Substitutions in a nanobody against general stress protein CsbD

The target is general stress protein CsbD from Bdellovibrionota.

Target sequence: MTKKFENLTAWKPKKLRILRNNLNNRMSSFASKGSDAKDLQKSNMLFGLSEEQCAELLAEVKAILKSQVVRSVSE

Starting nanobody, numbered sequentially rather than by an antibody scheme: QLQLVESGGGLVQAGGSLRLSCTASGSTLSMGWFRQGPGKEREFVAYINRDGSRTYYADSVKGRFTISRDNAKNTLYLQMNSLKSEDTAVYYCAAYGFSRGPVYEVWGKGTRVTVSS

The predicted pose of the binder on its target:
């Protein structure tokens, strides 16, 4: 979680939306019963993150995206 | 259910300072402040992550406002210095919560700040 996500405010909105979507999908996987929630490939950006870590990151990404809502230019 | 209650709003002269507080009924993830001025859309002011290690400010308040939190008290703060008339607004506290399932959003009812010239 540390290096990869340290500068989220510098990410372009499109990249943040992709991360948010990945996190939403991951949170859904944690909510459903089964071992599939734990089997990410090492190349996945969310590899190694616990459910709580994903929830914290999702909340941060949502907050940053909400802070950018007044940007009317496509980004 | 998680509840947020803002306080500290009031009437203040331009150039003055004011500190807003927002007390949550339980622990939260990221928290933030938003504001809505007369005839305007609600706009972002500042956010802070769970442990306070990362903060972000709207350009219009950078250098004048400071967001902080005290997790032992479940309280979010906004220190507002060098206030201007354009800072006149209802200020809303927002937070994300997590208990089991999706991350959810909650808002306070707001506290009014009026900056007179």
């Amino acid at each position: 979680m540390t290096k990869k996500f340290e500068n989220l405010t510098a990410w372009k909105p499109k990249k943040l939306r992709i991360l948010r979507n990945n996190l939403n999908n991951r949170m859904s996987s944690f909510a459903s019963k089964g071992s599939d929630a734990k089997d990410l490939q090492k190349s996945n950006m969310l590899f190694g993150l616990s459910e709580e870590q994903c929830a914290e990151l999702l909340a941060e990404v949502k907050a940053i995206l909400k802070s950018q809502v007044v940007r009317s230019v496509s980004e | 259910q998680l509840q947020l209650v803002e306080s500290g709003g009031g009437l203040v002269q331009a150039g003055g300072s004011l500190r807003l507080s927002c007390t949550a009924s339980g622990s939260t993830l990221s928290m933030g402040w938003f504001r809505q001025g007369p005839g305007k859309e609600r706009e972002f002011v500042a956010y802070i992550n769970r442990d306070g290690s990362r903060t972000y400010y709207a350009d219009s308040v950078k250098g004048r406002f400071t967001i902080s939190r005290d997790n032992a008290k479940n309280t979010l703060y906004l220190q507002m210095n060098s206030l201007k008339s354009e800072d006149t607004a209802v200020y809303y506290c927002a937070a994300y919560g997590f208990s089991r399932g999706p991350v959810y959003e909650v808002w306070g009812k707001g506290t009014r700040v009026t900056v007179s010239s």

All structures and binding outcomes here are computed predictions, not measurements.

Trial 1 makes Tyr47Leu in the starting nanobody, and the modelled interaction gets stronger. The framework tyrosine lies against the target's helical Glu60, Ala63 and Ile64, whereas leucine keeps only Ala63. A compact aliphatic side chain may fit more comfortably beside that alanine, though the contacts alone do not explain the gain. This design becomes the incumbent, the best so far and the base for the next trial.

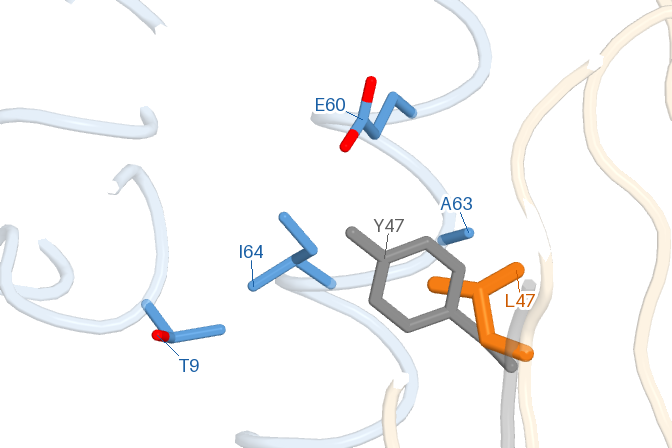
Tyr47Leu beside target Thr9, Glu60, Ala63 and Ile64, with the old side chain gray, the new one orange and target residues blue. Dashes in these pictures mark polar contacts in a single prediction; the text follows the consensus of the predictions, so the two can differ.

Trial 2, Phe98Val, leaves the modelled interaction about level with the incumbent's. Phenylalanine, in the binder's CDR3 loop, rests on target Met27, Glu51 and Ala55, while the shorter valine only grazes Ala55. Those ring contacts apparently contribute little. With no improvement, Phe98 stays.

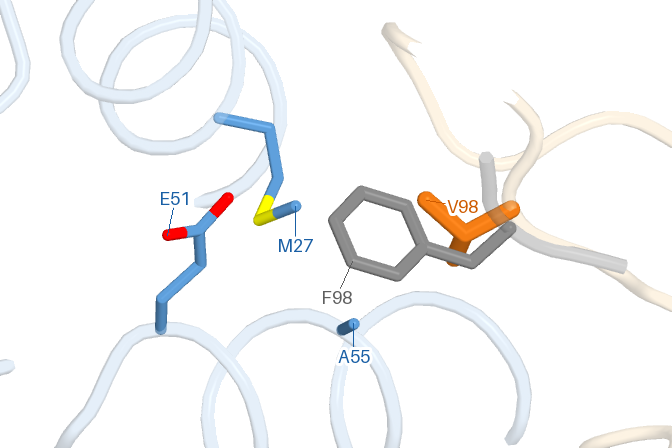
Phe98Val with target Met27, Glu51 and Ala55.

With Tyr96Glu in trial 3, the modelled interaction gets much weaker. Tyrosine at the base of CDR3 covers target Ala59, Lys62 and Ala63, and with glutamate the binder cannot be placed reliably. A likely reason is that two alanine methyl groups offer nothing to a buried charge, even with a lysine nearby.

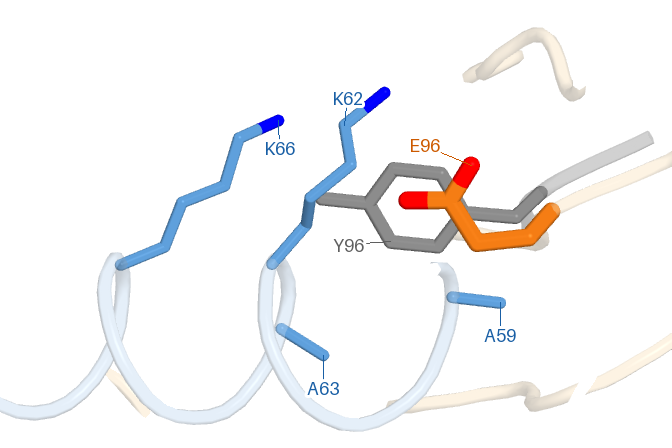
Tyr96Glu with target Ala59, Lys62, Ala63 and Lys66.

Trial 4 tries Phe98Met, and the modelled interaction hardly changes. Methionine retains the contacts with target Glu51 and Ala55 but loses Met27. This suggests that the binder does not need an aromatic ring here, although the flexible replacement offers no advantage and is not kept.

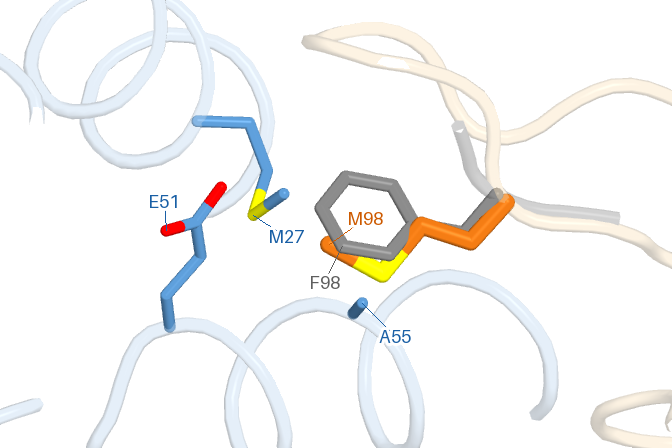
Phe98Met beside target Met27, Glu51 and Ala55.

In trial 5, Leu29Ile makes no clear difference to the modelled interaction. The CDR1 leucine touches target Ala55, Glu56 and Ala59, and isoleucine, which branches closer to the backbone, gives up Ala59. Other contacts rearrange, with binder Ser30 trading its packing on target Ala59 for a hydrogen bond to Glu60. The gains and losses may cancel.

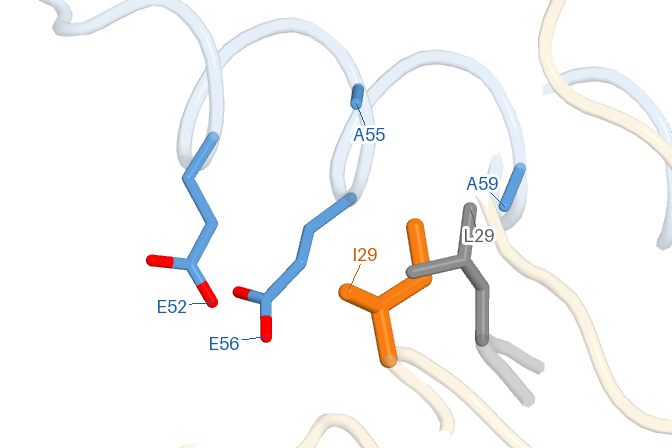
Leu29Ile with target Glu52, Ala55, Glu56 and Ala59.

Trial 6 introduces Val103Tyr, which weakens the modelled interaction. In the incumbent, this CDR3 valine nestles against target Ala55, Leu58 and Ala59, and its backbone hydrogen bonds to Lys62. Tyrosine touches Ala59 and Lys62 without that bond, and binder Leu29 and Ser30 also come off target Ala59. The ring is probably too bulky for such a close approach.

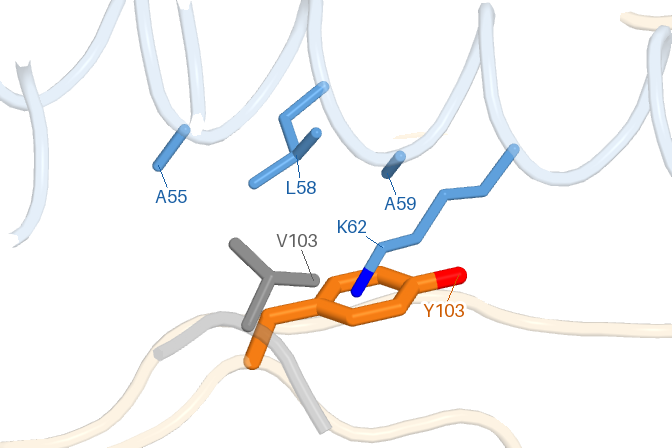
Val103Tyr with target Ala55, Leu58, Ala59 and Lys62.

Val103Asp follows in trial 7, and the modelled interaction is weaker than the incumbent's. Aspartate finds no lasting contact, the binder shifts, and its Leu29 and Ser30 again lose target Ala59. Aspartate is close to valine in size, so the likely problem is a charge facing the nonpolar patch of target Ala55, Leu58 and Ala59.

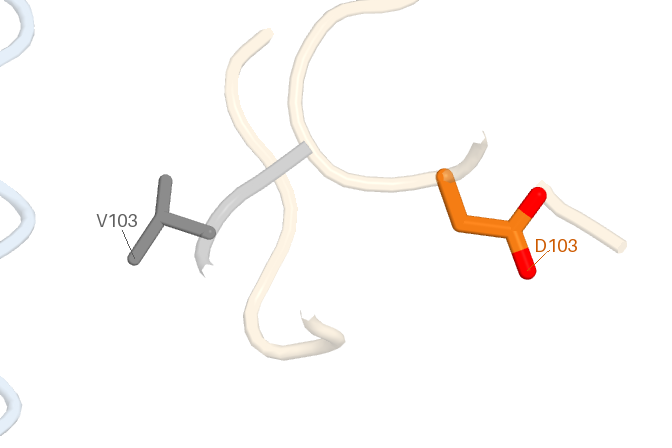
Val103Asp, with the old binder laid onto the new pose and no target residue near enough to draw.

Trial 8 tests Val103Phe and gives a weaker modelled interaction. Phenylalanine keeps only target Ala59 among valine's partners and loses the backbone bond to Lys62, while binder Phe34 parts from target Lys66. Hydrophobicity alone seems insufficient: the three replacements together point to a site that suits a small, nonpolar side chain. Val103 stays.

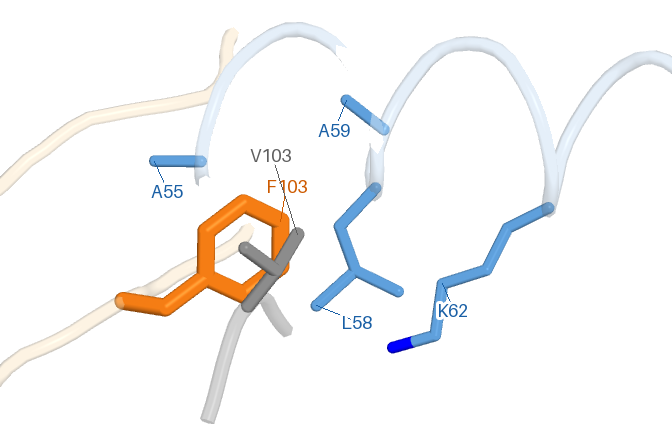
Val103Phe beside target Ala55, Leu58, Ala59 and Lys62.

After Arg54Gln in trial 9, the modelled interaction is about the same. The CDR2 arginine forms a salt bridge with target Glu60, while neutral glutamine merely brushes Asn7 and Glu60. The bridge may be worth little overall, as is common when water competes for both charges.

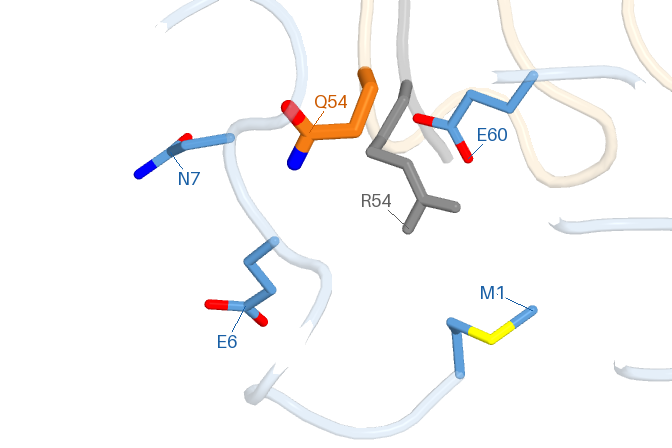
Arg54Gln with target Met1, Glu6, Asn7 and Glu60.

Trial 10 makes Asn49His, and the modelled interaction weakens. Asparagine, at the start of CDR2, scarcely reaches target Glu56 and Glu60. Histidine packs against Glu56 and hydrogen bonds to it, but binder Leu29 and Ser30 lose target Ala59, and binder Tyr96 loses target Lys62. The new polar contact plausibly comes at the expense of more useful packing.

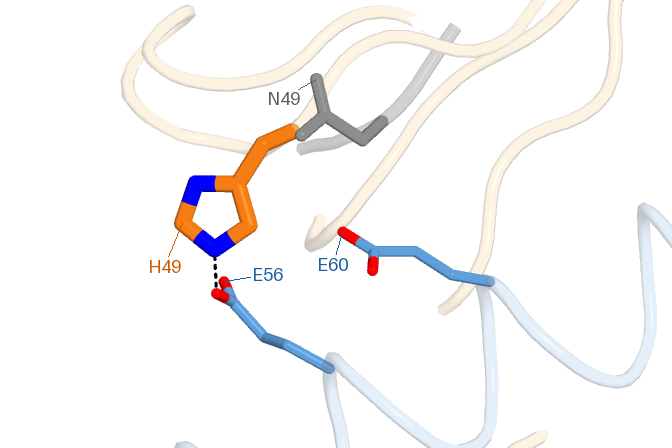
Asn49His with target Glu56 and Glu60.

In trial 11, Tyr96Pro makes the modelled interaction far weaker. The ring that covers target Ala59, Lys62 and Ala63 is gone, and no trustworthy arrangement of the complex emerges. Proline may distort the base of CDR3, but it also shares with glutamate the loss of a broad aromatic surface, which could explain both results.

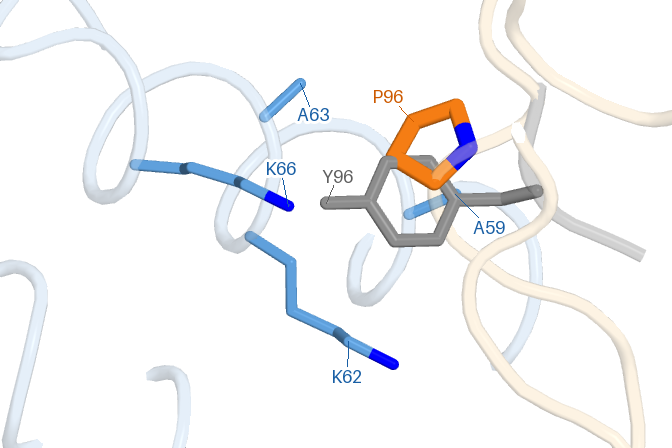
Tyr96Pro with target Ala59, Lys62, Ala63 and Lys66.

Trial 12 introduces Ser30Met, which strengthens the modelled interaction. The CDR1 serine touches only target Ala59, whereas methionine extends along the helix to Glu60 and Ala63 as well. Its flexible, largely nonpolar chain probably fills space over the alanines that serine leaves open. The incumbent now carries Ser30Met/Tyr47Leu.

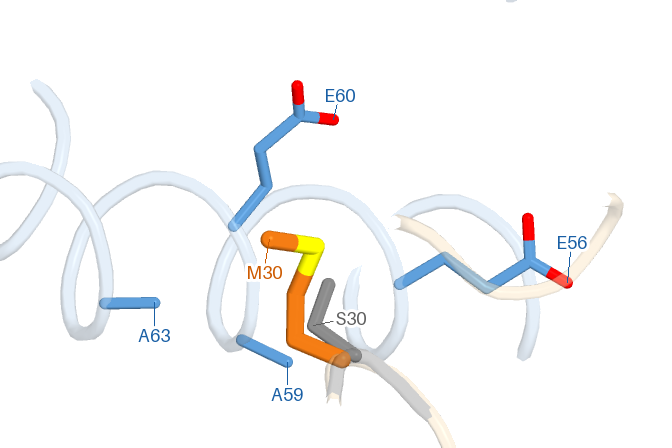
Ser30Met with target Glu56, Ala59, Glu60 and Ala63.

Trial 13, Arg54Lys, leaves the modelled interaction comparable to the new incumbent's. Lysine preserves the salt bridge to target Glu60, leans on Glu6 and hydrogen bonds to the backbone of Phe5 and Glu6. These additions bring no evident benefit, perhaps because tying down a flexible side chain and a target loop has its own cost. Arg54 remains.

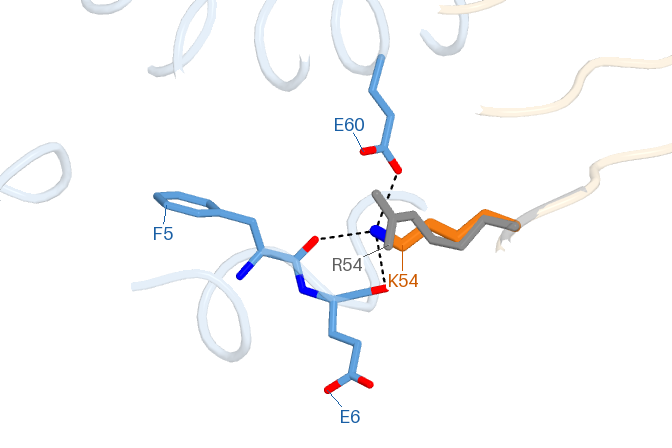
Arg54Lys with target Phe5, Glu6 and Glu60.

With Tyr96Phe in trial 14, the modelled interaction holds roughly steady. Phenylalanine keeps target Ala59, Lys62 and Ala63 and adds Lys66, while binder Phe98 loses target Met27, Glu51 and Ala55. The tyrosine hydroxyl appears dispensable, supporting the idea that the ring is what matters. The incumbent is unchanged.

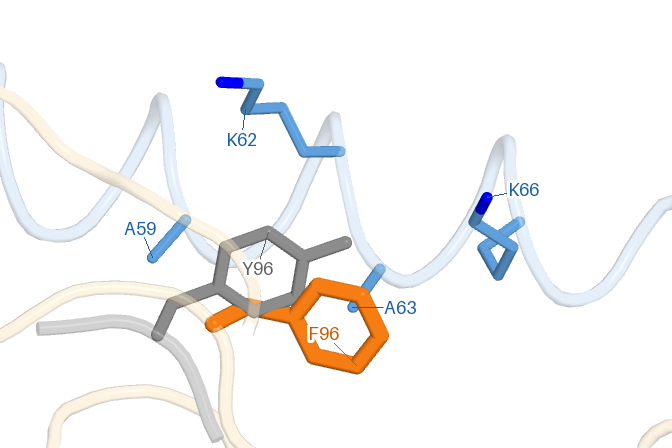
Tyr96Phe beside target Ala59, Lys62, Ala63 and Lys66.

Trial 15 tries Glu105Asp, and the modelled interaction gets weaker. Glutamate, near the end of CDR3, both lies against target Lys66 and forms a salt bridge with it. Aspartate has the same charge but is one methylene shorter and hardly meets the lysine, so reach seems to matter for this pair.

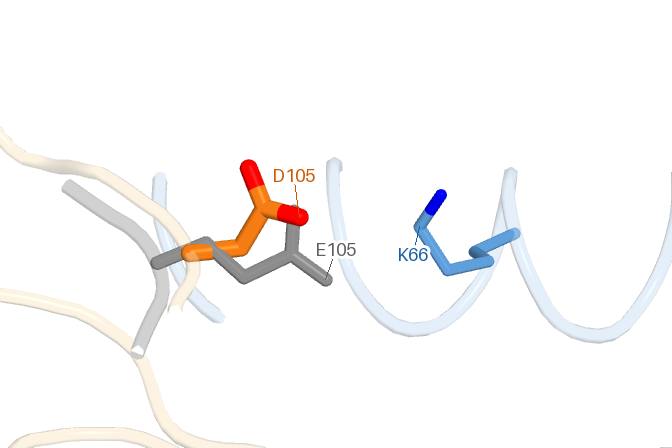
Glu105Asp with target Lys66.

Gly101Tyr, in trial 16, has little effect on the modelled interaction. The CDR3 glycine only skims target Met27 and Ala31, while tyrosine settles against both and Ser28. The added surface may be too peripheral to help, but the contacts do not settle the question. Gly101 is retained.

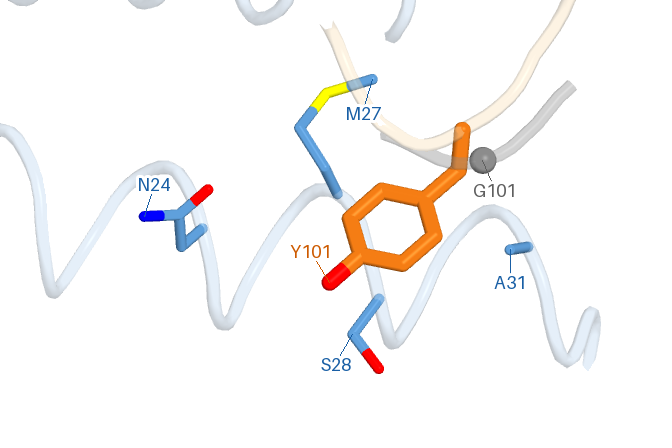
Gly101Tyr with target Asn24, Met27, Ser28 and Ala31.

Trial 17 tests Tyr96Trp and gives a stronger modelled interaction. Tryptophan holds target Ala59, Lys62 and Ala63 and reaches Lys66. Binder Phe34 gains target Ser67, although binder Arg50 and Glu105 lose packing on target Glu56 and Lys66, respectively. Tyr96Phe also adds the Lys66 and Ser67 contacts, so the advantage may lie in the indole covering more of the helix while the Phe98 contacts survive. Trp96 joins the incumbent.

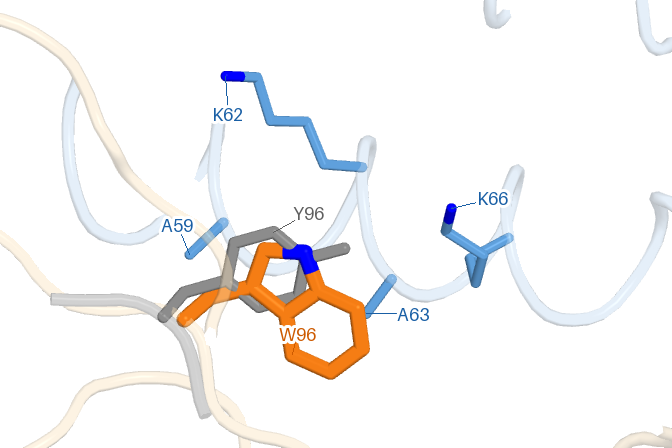
Tyr96Trp with target Ala59, Lys62, Ala63 and Lys66.

Trial 18 makes Arg54Lys in this new background, and the modelled interaction is essentially unchanged. Lysine again bridges to target Glu60 and bonds to the backbone of Phe5 and Glu6. However, arginine's packing on Glu60 disappears, as does the salt bridge from binder Arg50 to target Glu52. The exchange looks even, and the incumbent stands.

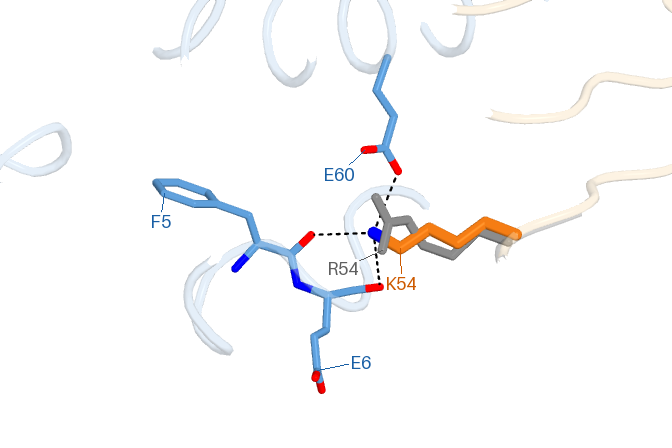
Arg54Lys beside target Phe5, Glu6 and Glu60.

The best design overall is Ser30Met/Tyr47Leu/Tyr96Trp. Its modelled interaction is much stronger than the starting nanobody's, and its interface is predicted with moderate confidence.

Final sequence: QLQLVESGGGLVQAGGSLRLSCTASGSTLMMGWFRQGPGKEREFVALINRDGSRTYYADSVKGRFTISRDNAKNTLYLQMNSLKSEDTAVYYCAAWGFSRGPVYEVWGKGTRVTVSS

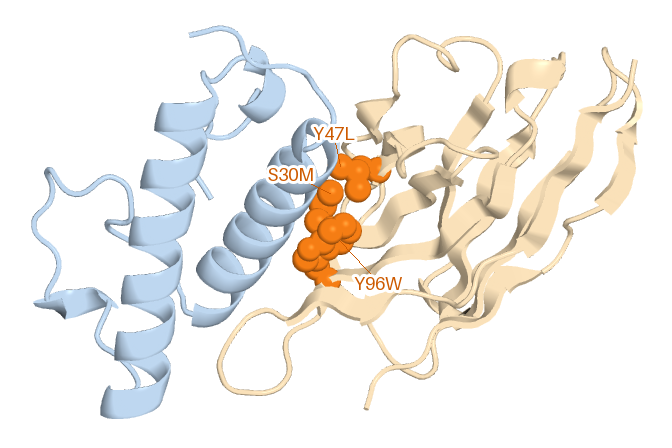
The final complex, with the target pale blue, the binder pale orange and the Ser30Met/Tyr47Leu/Tyr96Trp side chains as orange spheres.

The predictions favor a binder that closely covers the target's helical strip of Ala55, Ala59 and Ala63 with nonpolar side chains of the right size. On the binder, that means an aromatic ring at position 96, preferably tryptophan, with methionine at 30, leucine at 47 and a compact valine at 103. Beside that strip, they favor glutamate at binder position 105, long enough to pair with target Lys66. Binder positions 29, 54, 98 and 101 tolerate the substitutions tried without a predicted gain.

The binder changes to avoid, according to the predictions, are glutamate or proline at 96 above all, then an aromatic ring or aspartate at 103, histidine at 49 and the shorter acid at 105. Extra contacts around the edge appear to offer little, especially when they disturb the packing over target Ala59.